# Side-chain recognition between a minibinder and RelE

The target is the addiction module toxin RelE from Morganella.

Target sequence: MPVHFSYTETFVISVKDSNVKKLFVAELIDDFEQRLTPYPEVCEVSKMLRSLGVNKYREFLSRNGYRIFYSVLKNSLNGYHVTAHALIHQRQDMQSLLFNRLLEY

Starting minibinder sequence: SKYKYLSFEEVLRYYAEAANIVALTNSKIAREYLKQIKRLVKEFLETDATYSEEMSPEEREAYEKRMAEISEKIKSLLEKIIEEVAAN

Backbone model:
């Protein structure tokens, strides 16, 4: 079953606003796509967002402490659709970023 | 400078737009174009990482020319993806 990856405006803005090195961004996207292709639902549903009443986002954790918040839709005819919504660093204020970025869009 | 090339943000936006459009189709051709864009994004970032204010004029021209070449290829591939998906 094919896996399709999509990236929101919030994701692009969050990468731009982060302190991540540019070269690491390509590696991070590759790692995200490679690890999710066999198992799109491998990562846990975000406990933080669930505590705020939002259950559709999962968290992918990179090797260097960056998180990608993503969602998965399954369509038996078209396969899996994985949408990356935001990149944050573990030490950032996650609640403020998510309220301003994910809940607005 | 005679050479125009994409910024880092613009490269990310081109990749995101290409991925988003390819997600609307099962076309193997569109997926192949996206794979090529992904490779070009890596090349762009690798080339960008060679930048130094201490470059000679010759090195700076080669850098800018390479960045422009990669940028134009990325733009062209997005157009091919759009055309492929529109032809459904």
């Amino acid at each position: 079953m094919p896996v399709h990856f999509s990236y929101t405006e919030t994701f692009v803005i969050s990468v731009k606003d982060s302190n991540v090195k540019k070269l690491f961004v390509a590696e991070l996207i590759d790692d995200f796509e490679q690890r999710l292709t066999p198992y799109p639902e491998v990562c846990e549903v975000s406990k933080m967002l669930r505590s705020l009443g939002v259950n559709k986002y999962r968290e992918f954790l990179s090797r260097n402490g960056y998180r990608i918040f993503y969602s998965v839709l399954k369509n038996s005819l078209n396969g899996y659709h994985v949408t990356a919504h935001a990149l944050i660093h573990q030490r950032q204020d996650m609640q403020s970023l998510l309220f301003n970025r994910l809940l607005e869009y | 400078s005679k050479y125009k090339y994409l910024s880092f943000e613009e490269v990310l936006r081109y990749y995101a737009e290409a991925a988003n459009i390819v997600a609307l189709t099962n076309s193997k051709i569109a997926r192949e174009y996206l794979k090529q864009i992904k490779r070009l994004v890596k090349e762009f970032l690798e080339t960008d990482a060679t930048y130094s204010e201490e470059m000679s004029p010759e090195e700076r021209e080669a850098y800018e020319k390479r960045m422009a070449e990669i940028s134009e290829k990325i733009k062209s591939l997005l157009e091919k993806i759009i055309e492929e998906v529109a032809a459904n």

All structures here are computed rather than measured, as is every verdict on whether a substitution strengthens binding, weakens it or leaves it alone.

## Helical contacts around target V12 and K22

In round 1, the binder substitution R13H is predicted to impair binding. In the parent sequence, the best design so far, R13 of helix 1 forms a salt bridge with target E9 and lies against target V12. The variant cannot be placed on the target with confidence. Histidine is shorter than arginine and mostly uncharged at neutral pH, so it probably supplies neither the reach nor the charge for that bridge.

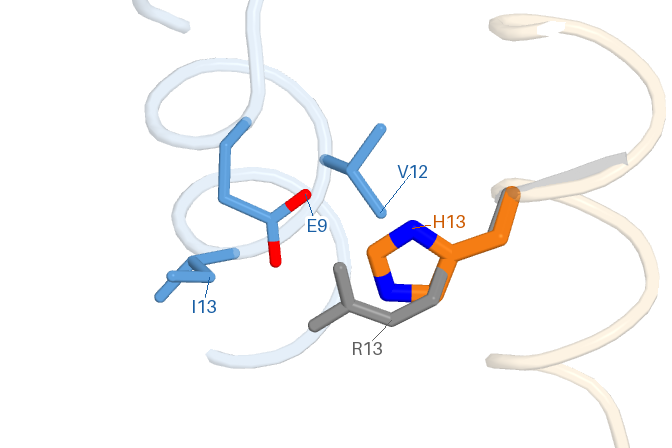
R13H is shown near target E9, V12 and I13, with the old side chain in gray, the new one in orange and target residues in blue. Throughout, dashed lines are the polar contacts of just the one model drawn; the description keeps to bonds found in a majority of the models.

Round 2 tries A16V, also in helix 1, and predicted affinity is essentially unchanged. Alanine only grazes target Y7 and V12, whereas valine rests against both, and binder L12 also gains contact with V12. In helix 2, however, binder K38 loses its packing against target D30 and binder L45 loses target A26. The gains and losses may cancel, and the parent sequence keeps alanine.

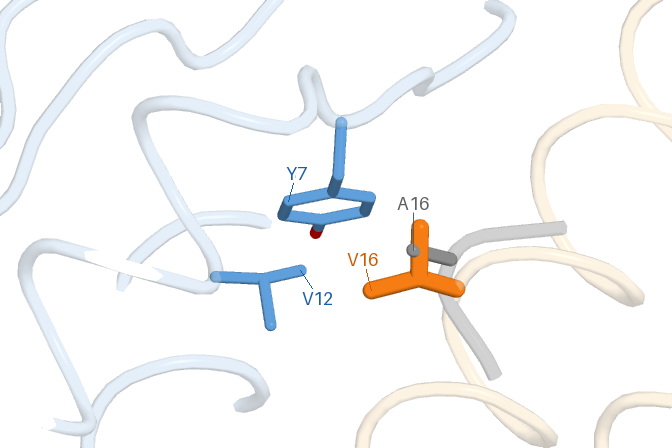
A16V is shown with target Y7 and V12.

With L45F in round 3, the modelled interface deteriorates. The leucine, in binder helix 2, sits against K22 and A26 on a target helix, while the phenylalanine variant has no reliable binding geometry. Both residues are hydrophobic, so shape is the likelier problem: a broad, rigid ring may not fit where a branched aliphatic side chain does.

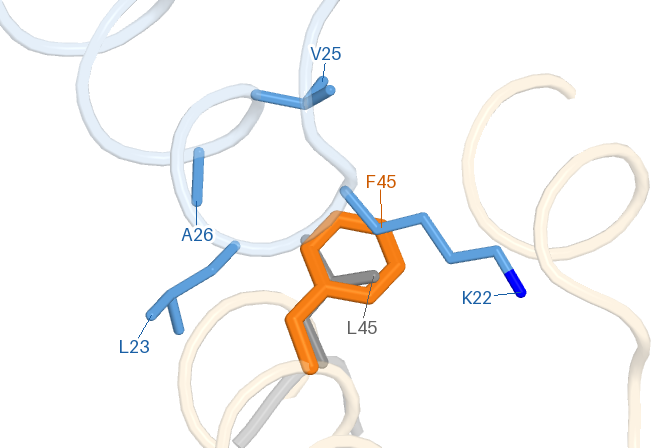
L45F is shown with target K22, L23, V25 and A26.

Round 4 combines E9F/K38E, and predicted affinity falls. Binder E9, in helix 1, lies along target K16 and pairs with its charge, while binder K38 forms salt bridges with target D30 and E33. The variant's position on the target is uncertain. Phenylalanine cannot form the ion pair, and glutamate at 38 would face like charges, but the pair does not reveal how much each change costs.

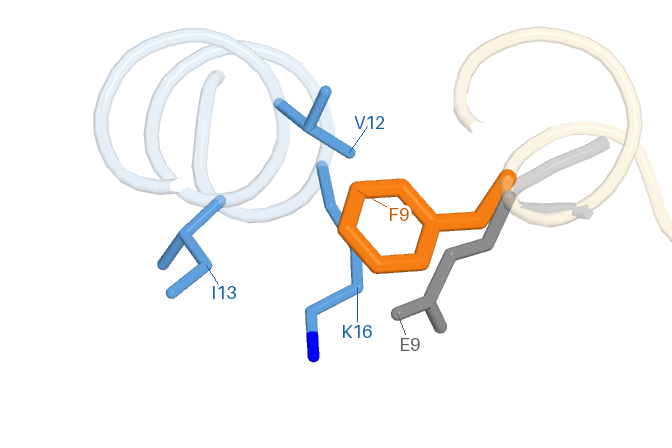
E9F is shown near target V12, I13 and K16, with the variant laid onto the earlier design's pose.

L12F, in round 5, is predicted to impair binding severely. Binder L12 projects from helix 1 onto target V15, and with phenylalanine there, no dependable complex emerges. The leucine probably occupies a snug hydrophobic space, where a larger ring would hold the two surfaces apart.

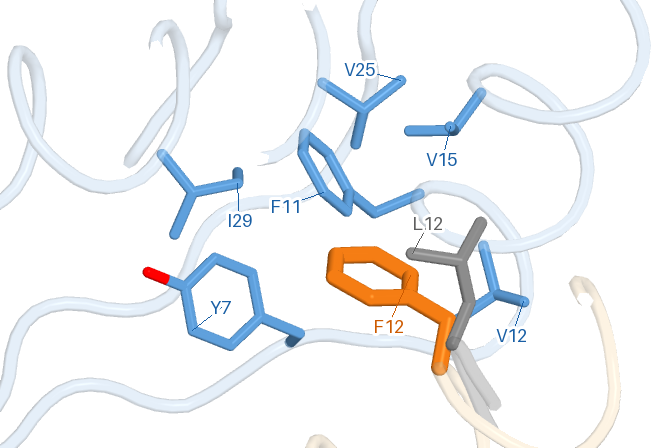
L12F is shown with target Y7, F11, V12, V15, V25 and I29.

Predicted affinity falls in round 6, which introduces N26E/L45Y. Binder N26, in a loop, only brushes target H4 and N78, while L45 contacts target K22 and A26. The variant's placement is too doubtful to assign new contacts. The result agrees with the idea from L45F that position 45 accommodates rings poorly, although N26E could also contribute. The starting design remains the parent sequence.

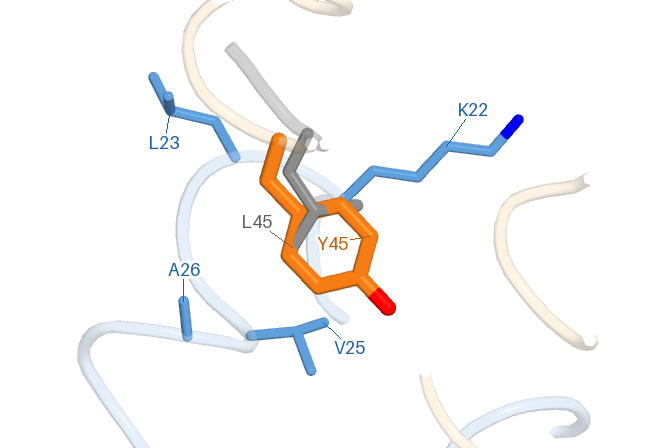
L45Y is shown with target K22, L23, V25 and A26.

## The target strand and binder helix 2

Round 7 makes V22I/A23T near the end of helix 1, and the modelled interface deteriorates sharply. Binder V22 has only glancing contact with H4 on a target strand, while binder A23 sits directly against it. The variant finds no convincing docked position. Both substitutions add bulk, and threonine is less suited to a helix than alanine, so crowding or local strain is plausible. Neither can be singled out.

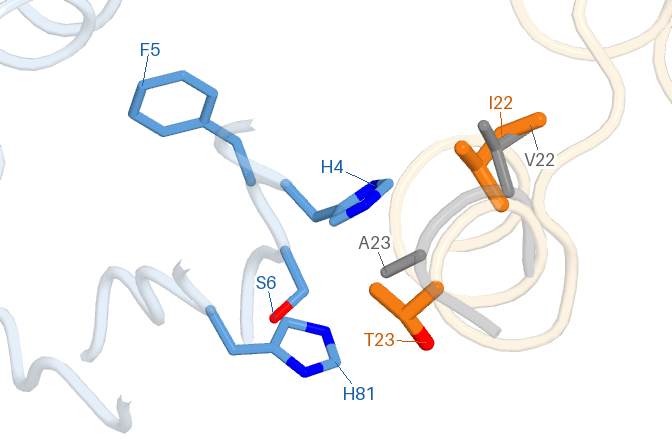
V22I/A23T is shown with target H4, F5, S6 and H81.

In round 8, R39A is predicted to improve binding. Neither arginine nor alanine at this helix 2 position touches the target consistently, so the contacts do not explain the gain. Alanine favors helices, and removing a positive charge beside binder K38 and K42 might steady this segment, but that is conjecture. R39A enters the parent sequence.

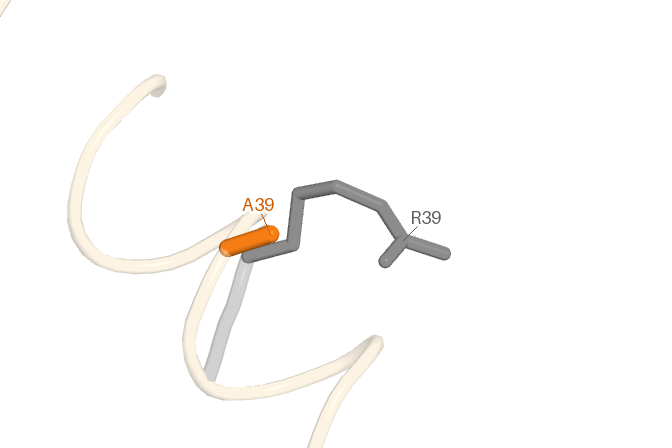
R39A is shown with no target residue close enough to be drawn.

A19S, in round 9, leaves predicted affinity about level. Alanine at this helix 1 position lies against target Y7, and serine does the same. The site seems to accept either small side chain, with no evident benefit from the hydroxyl. The substitution is set aside.

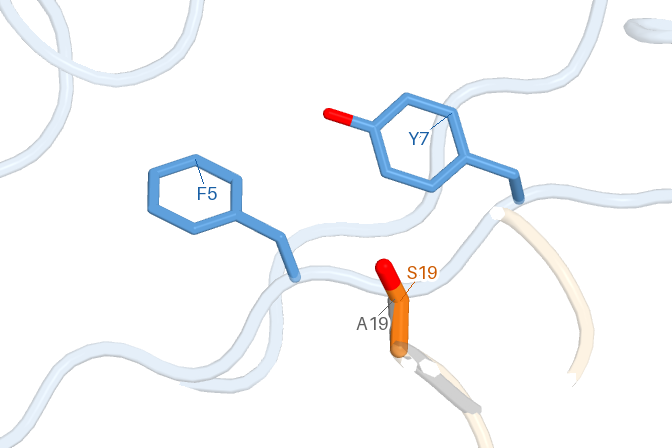
A19S is shown with target F5 and Y7.

Round 10 tests K38Q, and predicted affinity falls steeply. The binder lysine lies against target D30 and forms salt bridges with both D30 and E33; with glutamine, the complex is no longer modelled with confidence. Glutamine is polar and can donate hydrogen bonds, but it is neutral. Together with the earlier variant containing K38E, this suggests that the acidic patch needs a positive partner.

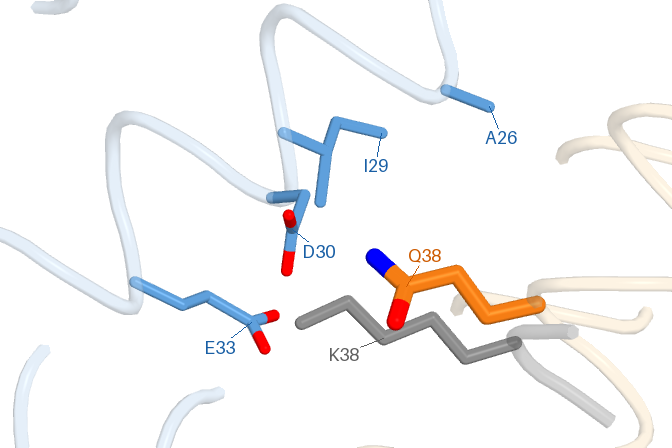
K38Q is shown with target A26, I29, D30 and E33.

## The two ends of binder helix 1

F8I, in round 11, is predicted to impair binding greatly. Binder F8, near the start of helix 1, spreads across target V15, K22 and V25. The isoleucine variant lacks a trustworthy pose. Isoleucine is hydrophobic too, but shorter and branched close to the backbone, and it probably cannot cover the surface that a flat ring does.

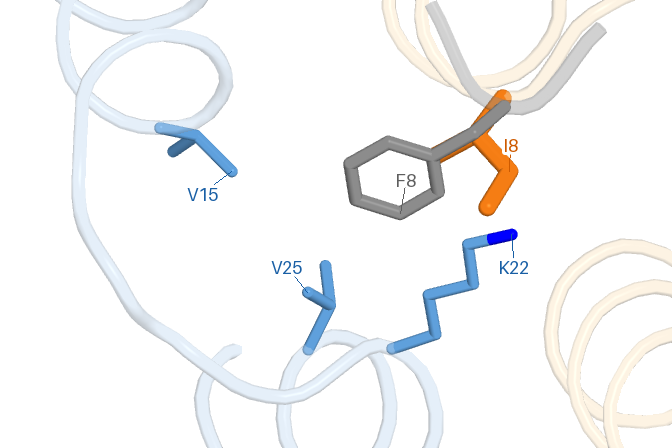
F8I is shown with target V15, K22 and V25.

Round 12 tries F8Y, and the modelled interface improves. Tyrosine keeps the contact with target K22 but no longer makes phenylalanine's contacts with V15 and V25, so more extensive packing is not the explanation. The ring may suit the lysine's hydrocarbon stem while the hydroxyl suits its polar surroundings, though no new hydrogen bond is evident. F8Y joins R39A in the parent sequence.

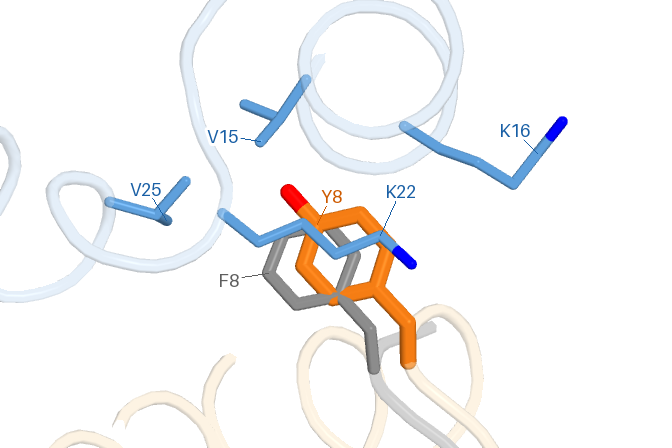
F8Y is shown with target V15, K16, K22 and V25.

With A19S/L24Q in round 13, predicted affinity rises. Serine preserves alanine's contact with target Y7, and position 24, at the end of helix 1, has no persistent target contact as either leucine or glutamine. Elsewhere, R31 in binder helix 2 gains a hydrogen bond to target H4, perhaps through a small shift in the binder. The neutral result for A19S alone points toward L24Q, but that test used an earlier parent sequence and L24Q is never tried by itself. Both substitutions are carried forward.

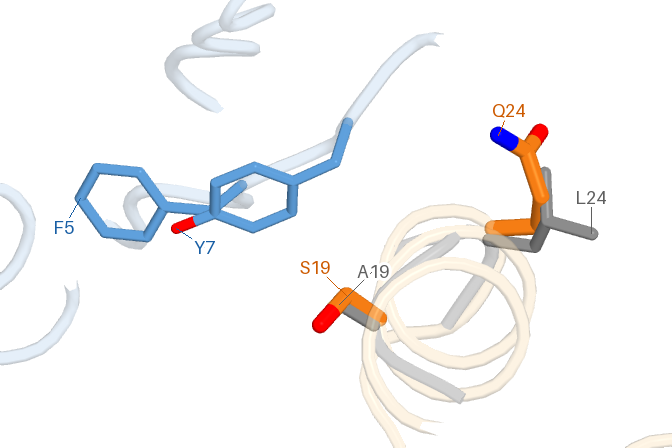
A19S/L24Q is shown with target F5 and Y7.

Round 14 makes the reversion Y8F, which is predicted to impair binding. Phenylalanine regains target V15 and V25 in addition to K22, and binder E9 recovers a salt bridge with target K16. However, the hydrogen bond from binder R31 to target H4 disappears. The ring at position 8 may influence how the whole binder sits, so that richer local contacts come at a cost near the other end of the helix.

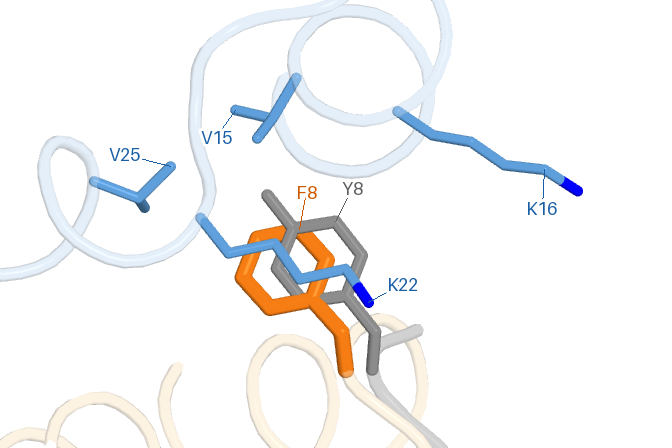
Y8F is shown with target V15, K16, K22 and V25.

For Y8F/K35E in round 15, the modelled interface deteriorates markedly. The contacts change as they do with Y8F alone: target V15 and V25 and the bridge to K16 return, and binder R31 lets go of target H4. Because the loss is larger this time, K35E appears to add its own penalty, although neither residue at this helix 2 position steadily touches the target. One possibility is that a negative charge a turn away from binder K38 weakens the attraction to target D30 and E33.

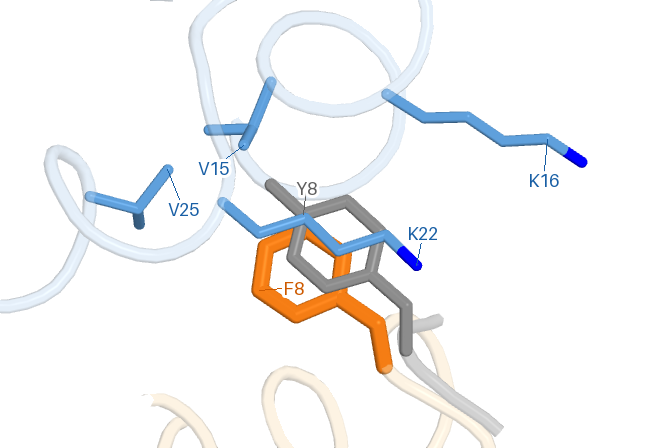
Y8F, from the Y8F/K35E variant, is shown with target V15, K16, K22 and V25.

Round 16 introduces A23L, and predicted affinity falls a long way. Alanine rests on target H4, whereas leucine contacts target H81 instead. Binder S19 loses target Y7, and binder N20 loses its packing against target S6. Further along the helix, binder A16 and L12 gain target Y7 and V12 respectively, and binder E9 bridges to target K16, but these gains do not compensate. The larger side chain seems to lever helix 1 away from the strand, a reading that also fits the variant containing A23T.

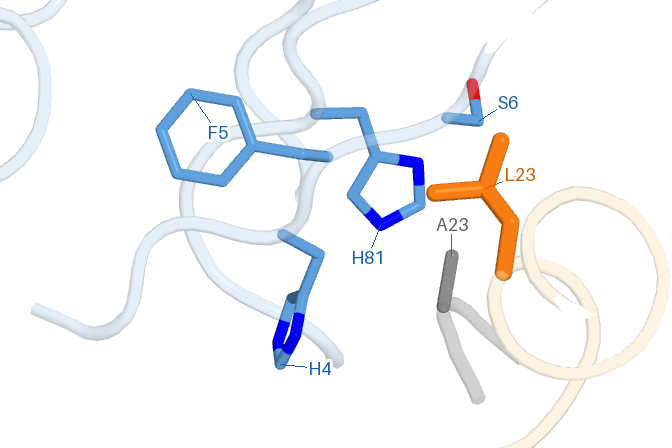
A23L is shown with target H4, F5, S6 and H81.

## The rim of the interface

T25S, in round 17, has no appreciable effect on predicted affinity. The position lies in the loop after binder helix 1, and threonine and serine alike only skim target H4. Serine keeps the hydroxyl and drops a methyl group that apparently does little here. The parent sequence retains threonine.

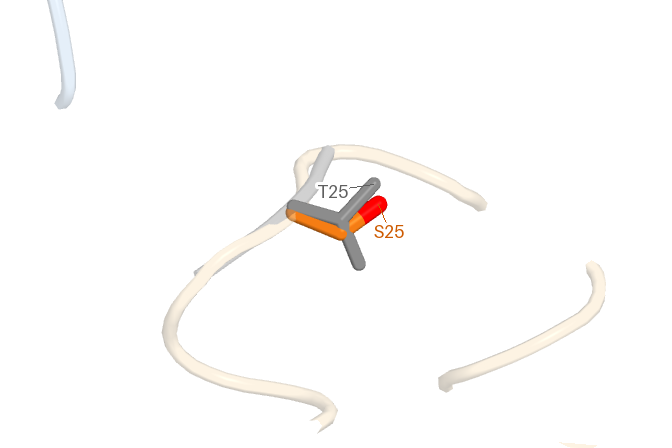
T25S is shown with no target residue close enough to be drawn.

Round 18 pairs Y8F/T25S and is predicted to impair binding. Phenylalanine again adds target V15 and V25 to the K22 contact, while serine, like threonine, stays at the fringe of target H4. Binder E9 trades its packing against target K16 for a salt bridge, and binder R31 again loses its hydrogen bond to H4. Given the results for each substitution alone, the loss most likely comes from Y8F.

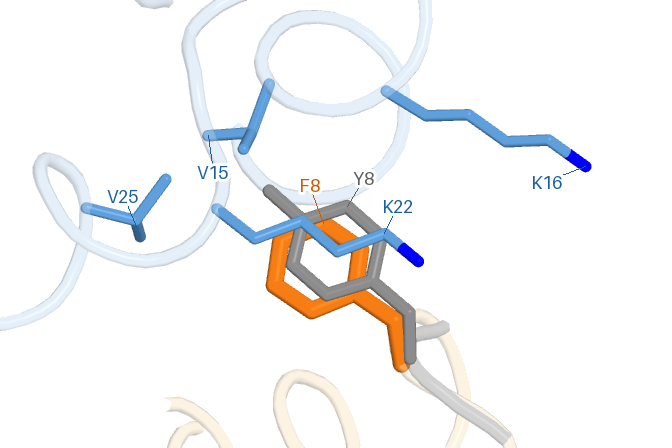
Y8F, from the Y8F/T25S variant, is shown with target V15, K16, K22 and V25.

In round 19, D48S lowers predicted affinity. Binder D48, in helix 2, forms a salt bridge with target K22 in the starting design, but by now it makes only marginal contact, as does serine. Binder L45 gains target V25, while the hydrogen bond between binder R31 and target H4 is lost. The aspartate may still attract K22 from a distance or help set the position of helix 2. It stays in the parent sequence.

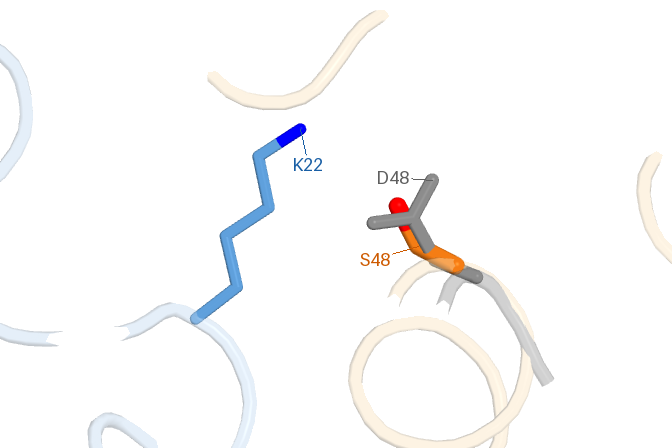
D48S is shown with target K22.

## What RelE asks of a binder

The best design is the parent sequence established in round 13, carrying F8Y/A19S/L24Q/R39A. Its predicted affinity is far higher than that of the starting design, and its interface is modelled with confidence.

Final minibinder sequence: SKYKYLSYEEVLRYYAEASNIVAQTNSKIAREYLKQIKALVKEFLETDATYSEEMSPEEREAYEKRMAEISEKIKSLLEKIIEEVAAN

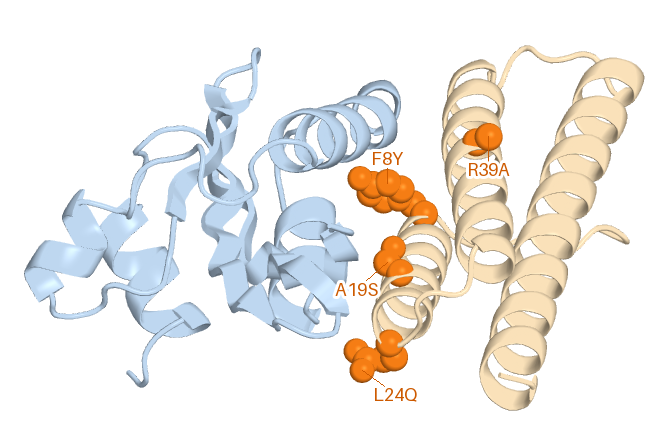
The whole final complex is shown with the target in pale blue, the binder in pale orange and the side chains that differ from the start as orange spheres.

Against the target's helices, the predictions favor closely fitted shapes. Binder position 8 needs an aromatic ring beside target K22, preferably tyrosine. Leucine suits position 12, against target V15, and position 45, against K22. The predictions also favor positive charge opposite the target's acidic residues, with binder R13 facing target E9 and binder K38 facing target D30 and E33. Binder Y15, never varied, supports this region by touching target Y7 and I29 and hydrogen bonding to E33.

Along the target strand, the models favor a close approach, with alanine at binder position 23 against target H4 and alanine or serine at 19 against target Y7. Binder N20 hydrogen bonds to the backbone of target Y7, and binder R31 to target H4 and the backbone of V3, though neither is tested directly. At the margins, the favored design keeps D48 and carries A39 and, alongside S19, Q24, whose benefits are not explained by direct contacts.

The predictions argue against phenylalanine at binder positions 12 and 45, isoleucine at 8, extra bulk at 23, loss of the positive charge at 13 or 38, and glutamate at 35. Added local contacts are a poor guide on this target, since the variants that gain them while loosening their hold on the strand have lower predicted affinity.